Side-Chain Substitutions in a Nanobody Against a Colicin D Immunity Protein Domain

The target is a colicin D immunity protein domain-containing protein from a Deltaproteobacteria bacterium. The site combines a helical surface, bearing both aromatic and charged side chains, with an acidic loop and a second loop nearby. All structures and binding effects described here come from computation, and none has been measured.

Target sequence: MTKRQKECLREYITLLRDFVAGKIDSAAFETSYLKKFKTEETELPEFAFLALDRLFADVDAYCGDINLRPSTLDGIGDEELRTSAKRALSQLAQIA

Starting nanobody: QVQLQESGGGLVQAGGSLRLSCAASGTGSVINIMGWYRQAPGKERELVASIRGDLTAGYADSVKGRFTISRDNAKNTVYLQMNSLKPEDTAVYYCAVTAARGYRPGSREDYWGQGTQVTVSS

Co-folded model of the target and the binder:
């Protein structure tokens, strides 16, 4: 990984750890995550892209924007979102 | 940059079946979500079914138990098996995908097919 990619992934890991630990709530996490991912111009490693893209779908489902949501058409709650964040964090932490 | 080729629509009697196909092409694209939407005349486009790369599927309540979505990741092709068709299923069905160029999340865009007509006669 390049220095830029490592720095980018550390930022995602920090955000995920803060949410999983309860330092930020679901609404703050949703806002920060959607903005960061939607505007991310770093070419990520494949494993990181797939992990973060899978999480993006769940964060998008939490905020009520339901285009192309296969697992729920009514959205997801705080605990489902926290579980999805824990999964993504575990996948990314394999590099740390 | 993703191109979608839909097929399989047509006219069928109530109680009948149809299978829709949509092949996505576009080298250098990463497709995570594929799905089917439909739009009847005078109505808003609605999600029918969607499927992720890990094959997790979701369905609108109106089609659960009758429609099955599936995906062939090697061919980037999504299918919709429609059984027990009803006149209210009559609509233009659109294939849709969300894809990024390479592994750059900011390049993520939604792509739509041209639509295929499904008509269910009583």

Residues are numbered sequentially along each chain, with no antibody numbering scheme. In the starting model, the nanobody's CDR3 follows the target's E40–L44 loop and reaches across F49, D53 and F56. CDR1 also meets target F49 and D53, CDR2 faces target R54 and D58, and framework L47 rests against target L73. Each variant is made from the running best, initially this design, and compared with it.

The first variant, G106H/R108M, changes CDR3, where G106 shares a backbone hydrogen bond with target E40, and R108 forms a salt bridge with target D53 while lying against F56. Predicted binding is weaker. H106 keeps the backbone bond and contacts target T39, E40 and E41, but M108 only grazes the surface. Losing the salt bridge is a plausible cause, although the histidine may contribute.

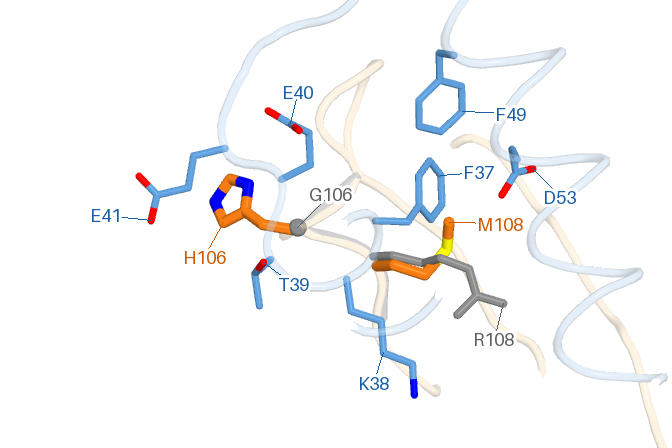
G106H/R108M near target T39, E40, E41 and D53, with old side chains in gray, new ones in orange and target residues in blue. These views use one predicted model apiece and draw its polar contacts as dashes; a bond that most other predictions lack is treated as absent in the text.

R104E reverses the charge of a CDR3 arginine that lies along target E41 and forms a salt bridge with it. The substitution is expected to reduce affinity. E104 still touches E41, but the bridge is gone and its carboxylate sits close to target E43. An acidic loop probably repels another negative charge.

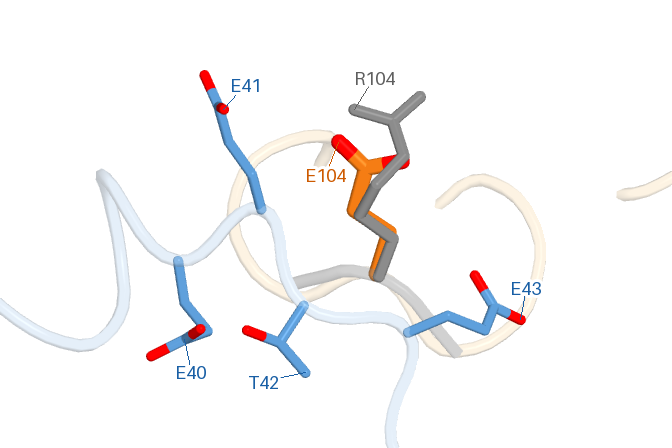
R104E beside target E40, E41, T42 and E43.

R101Y replaces a CDR3 arginine that only brushes target E43. It is predicted to be tolerated, with no clear gain. The tyrosine makes equally marginal contact, suggesting that the charge at this peripheral position matters little.

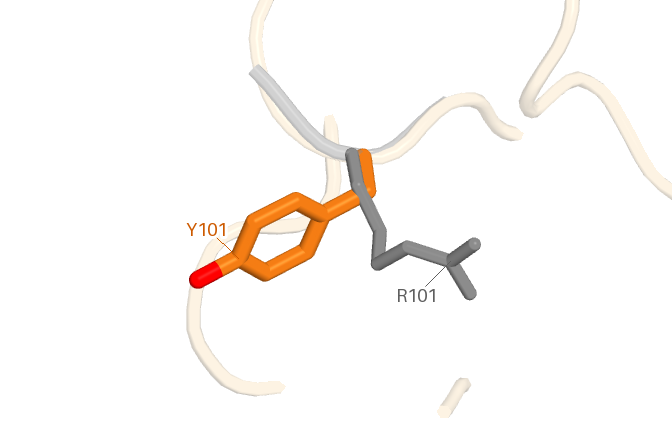
R101Y, with no target residue near enough to be drawn.

T56F/A57V enlarges CDR2 residues that have no consistent contact with the target. Predicted binding is about the same. F56 now lies against target L73, D74 and G75, while V57 remains out of contact. The nanobody also shifts, and its R52 loses a salt bridge to target D58, so the added surface may merely offset what is lost.

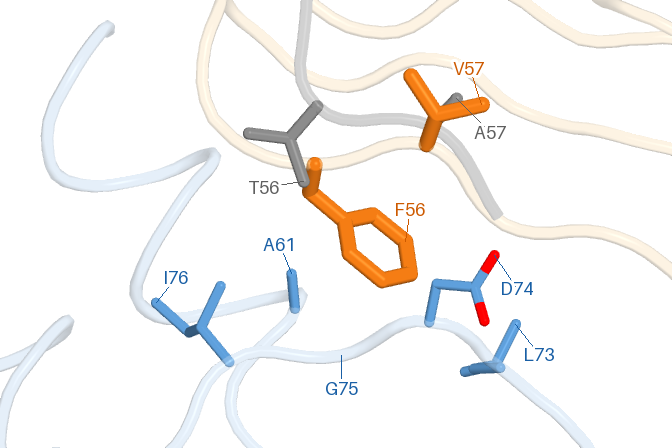
T56F/A57V near target L73, D74 and G75, with the earlier nanobody superimposed on the variant's pose.

Also in CDR2, Y59Q replaces a tyrosine that skims target L73. Affinity is expected to stay much as it is. Q59 makes a hydrogen bond to target T72 involving the backbone, but such a bond at the rim may be worth little more than the bonds to water it replaces.

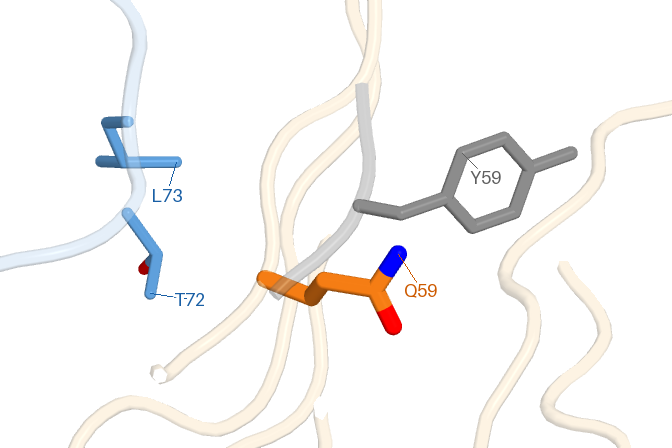
Y59Q beside target T72 and L73.

V97L/Y103P alters CDR3 at two places. V97 has no regular target contact, whereas Y103 hydrogen-bonds with target E43, L44 and E46 and nestles against L44, E46 and F49. By the model, the variant is far less likely to bind. No reliable bound arrangement emerges, so there are no new contacts to inspect. Removing so well connected a tyrosine is the likely problem, but V97L could also disturb the base of the loop.

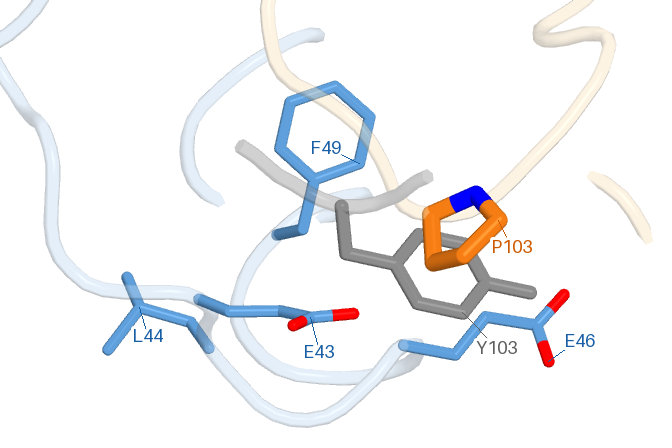
Y103P with target E43, L44, E46 and F49.

A96L/Y103D replaces the same tyrosine along with A96, which lies at the start of CDR3 without a stable target contact. The pair is predicted to be severely damaging, and again the model cannot place the nanobody with confidence. Aspartate would remove the aromatic ring and bring negative charge toward target E43 and E46, though the bulkier L96 may share responsibility.

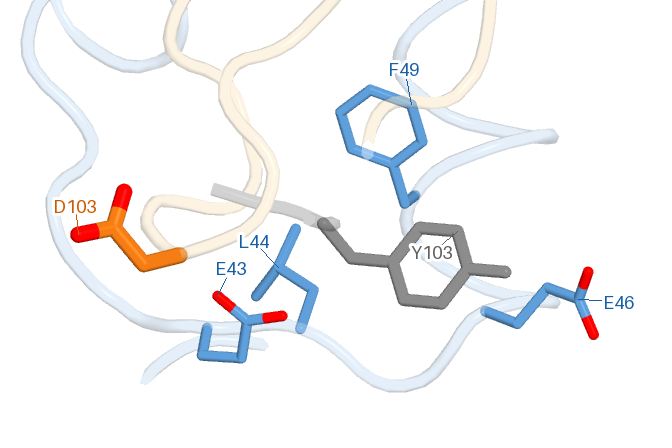
Y103D near target E43, L44, E46 and F49, with the variant superimposed on the earlier design's pose.

Y59I returns to the CDR2 tyrosine at the edge of target L73. Predicted binding is essentially unchanged. Isoleucine also just grazes L73, and together with Y59Q this suggests little preference between polar and nonpolar side chains here. The starting design is still the running best.

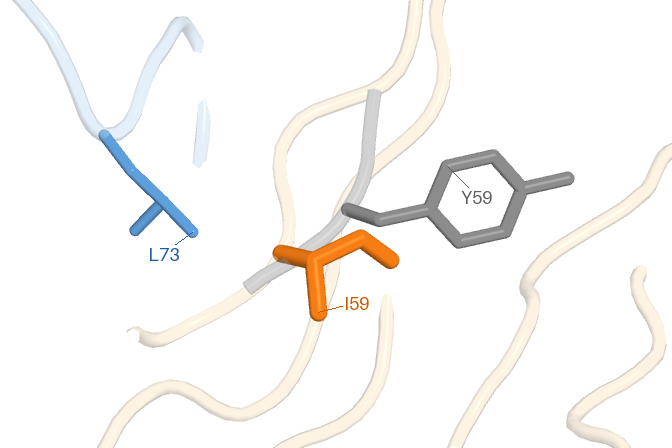
Y59I next to target L73.

In CDR1, N32T replaces an asparagine that touches and hydrogen-bonds with target D53. It is expected to enhance affinity, and the variant becomes the running best. T32 gives up the hydrogen bond but contacts both D53 and F49 on the target. Threonine's methyl group probably suits the neighboring aromatic ring, making a nonpolar contact worth more than the lost bond.

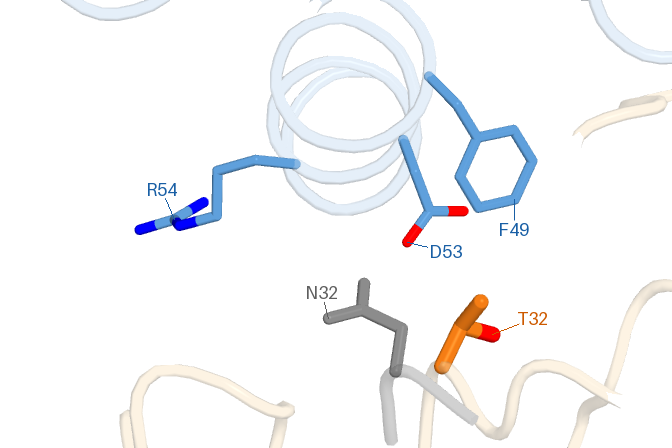
N32T with target F49, D53 and R54.

Y59K/Y103Q pairs a change at the CDR2 rim, where Y59 brushes target T72 and L73, with replacement of the CDR3 tyrosine engaging target E43, L44, E46 and F49. Predicted binding is much weaker. K59 remains peripheral. Q103 hydrogen-bonds with the L44 backbone and still meets E46 and F49, but the bonds to E43 and E46 disappear. Since position 59 has accepted other residues, loss of Y103 is the likelier cause, although lysine is not tested alone.

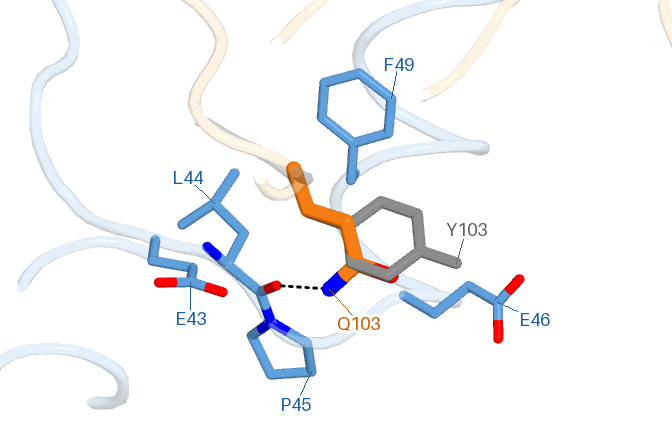
Y103Q among target E43, L44, P45, E46 and F49.

Y103P/G106A replaces that tyrosine together with the glycine whose backbone bonds to target E40. The variant is less likely to bind, by the model. P103 retains a backbone bond with target L44 and contact with E46 and F49, but lacks the hydrogen bonds to E43 and E46, which may explain the decline. A106 keeps the E40 bond and touches target T39 and E41, while nanobody R52 trades its salt bridge from target D58 to D53. Proline at 103 can thus be modelled in a bound state, so its companion V97L may have mattered earlier.

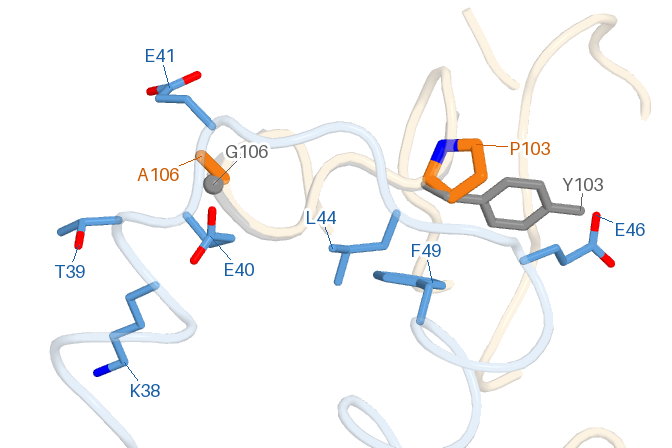
Y103P/G106A along target T39, E40, E41, L44, E46 and F49.

G53R/A100V changes a CDR2 glycine with no persistent target contact and a CDR3 alanine resting against target F49. The combination is predicted to be advantageous, and both substitutions join N32T in the running best. V100 keeps the F49 contact, R53 lightly touches target L50, and nanobody R52 no longer sits close to the like charge of target R54. Fuller coverage of the aromatic ring or relief of that repulsion could account for the gain, and neither substitution can be credited alone.

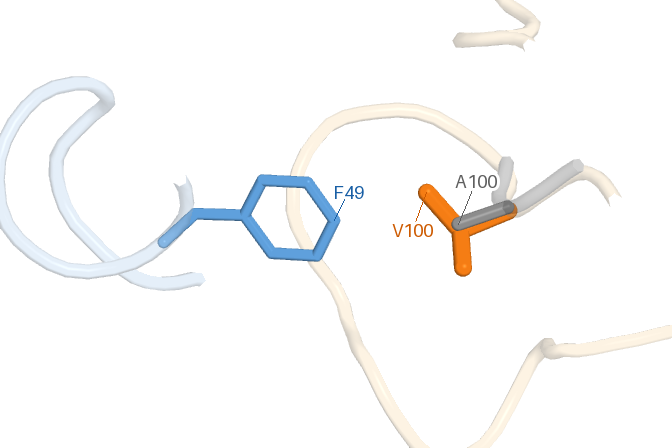
A100V against target F49.

G102V adds a branched side chain in CDR3, where the glycine just reaches target E43. It is expected to reduce affinity sharply. V102 presses against E43, but neighboring Y103 loses its hydrogen bond to that residue, and nanobody K64 loses a salt bridge with target D74. The loop may need glycine's small size or backbone freedom to position Y103.

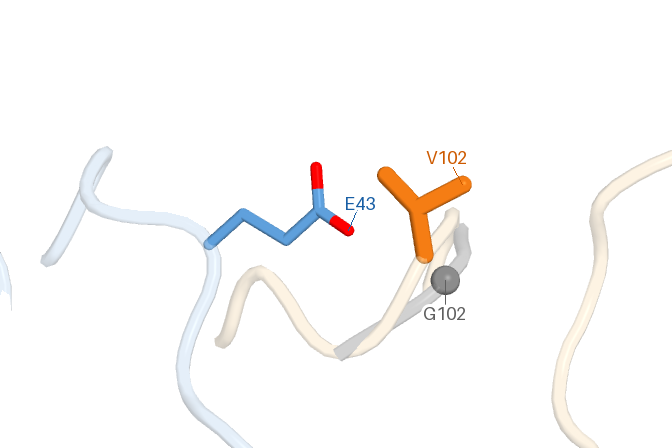
G102V beside target E43.

G106S replaces the CDR3 glycine bonded to the backbone of target E40. Predicted binding is stronger, and the substitution is carried into the running best. S106 preserves that bond, touches target T39, and adds hydrogen bonds to the E40 backbone and to E41. A small hydroxyl-bearing side chain appears well matched to this polar loop. Histidine and alanine made no such extra bonds, though their own effects are obscured by accompanying substitutions.

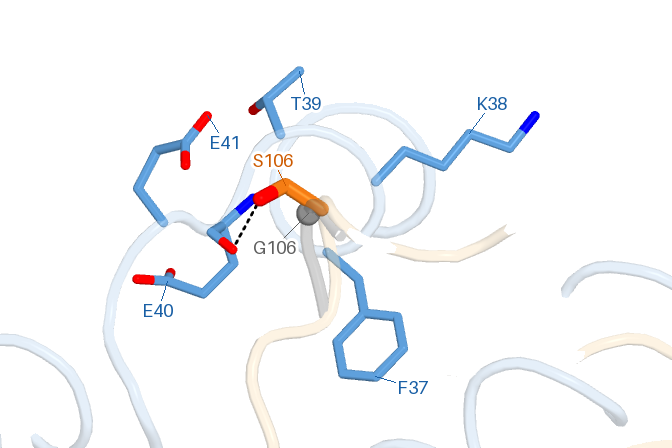
G106S with target F37, K38, T39, E40 and E41.

D54S/P105Y replaces a CDR2 aspartate that forms a salt bridge with target R54 and a CDR3 proline seated among target F37, E40, L44 and F49. The pair is predicted to be highly damaging. S54 makes no lasting contact, Y105 lies against target F37, K38, F49 and F56, and the nanobody moves. Its R108 loses the bridge to target D53, its R52 switches from target D58 to D60, and its Y103 loses the bond to target E43. Tyrosine may be too large for the proline's niche, but the missing R54 bridge could also drive the shift.

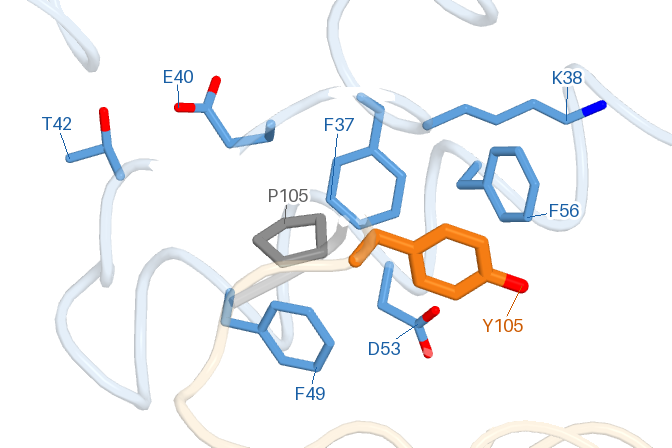
P105Y near target F37, K38, E40, F49, D53 and F56.

G58D introduces an acid at a CDR2 glycine that has no consistent target contact. By the model, this variant is much less likely to bind. The new aspartate also stays out of contact, while nanobody R52 leaves target A57 for the vicinity of positively charged R54, and nanobody Y103 loses its bond to target E43. Direct contacts do not explain so large an effect; a change in CDR2 conformation is one possibility.

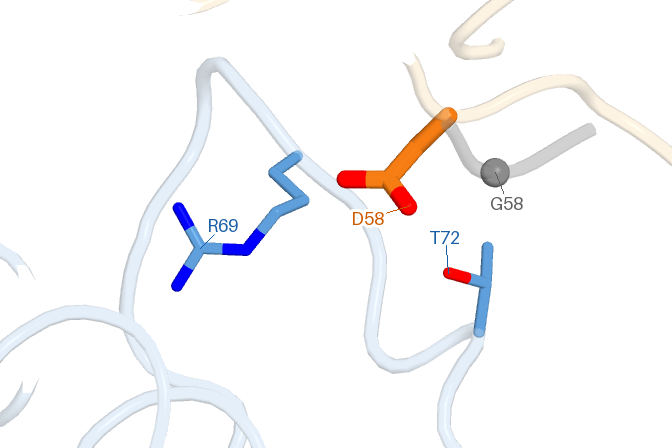
G58D with target R69 and T72.

The best design overall is N32T/G53R/A100V/G106S. It has a confidently modelled interface and is predicted to bind far more strongly than the starting nanobody.

Final nanobody: QVQLQESGGGLVQAGGSLRLSCAASGTGSVITIMGWYRQAPGKERELVASIRRDLTAGYADSVKGRFTISRDNAKNTVYLQMNSLKPEDTAVYYCAVTAVRGYRPSSREDYWGQGTQVTVSS

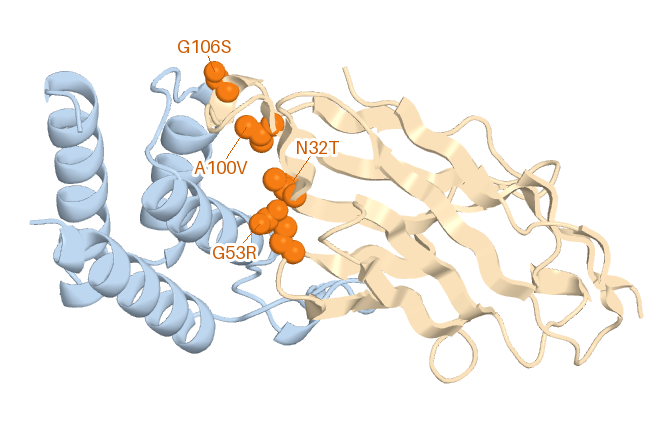
The final complex, with the target in pale blue, the nanobody in pale orange and the side chains that differ from the start as orange spheres.

The predictions favor a binder whose CDR3 fits closely along the target's acidic loop and covers F49. On the nanobody, this means a positive residue at 104 facing target E41, a small hydrogen-bonding serine at 106, and probably tyrosine at 103, since every variant lacking it is predicted to bind less well, though each carries a second substitution. Around target F49, the favored design uses compact side chains: threonine at 32, valine at 100 and proline at 105, with only the threonine tested alone. It also keeps nanobody R52, D54 and R108 paired with target D58, R54 and D53, respectively. Nanobody positions 56, 57, 59 and 101 accept some variation without a predicted gain. The model argues against negative charge at 104, valine in place of G102 and aspartate in place of G58, and it cautions against adding contacts that displace existing ones.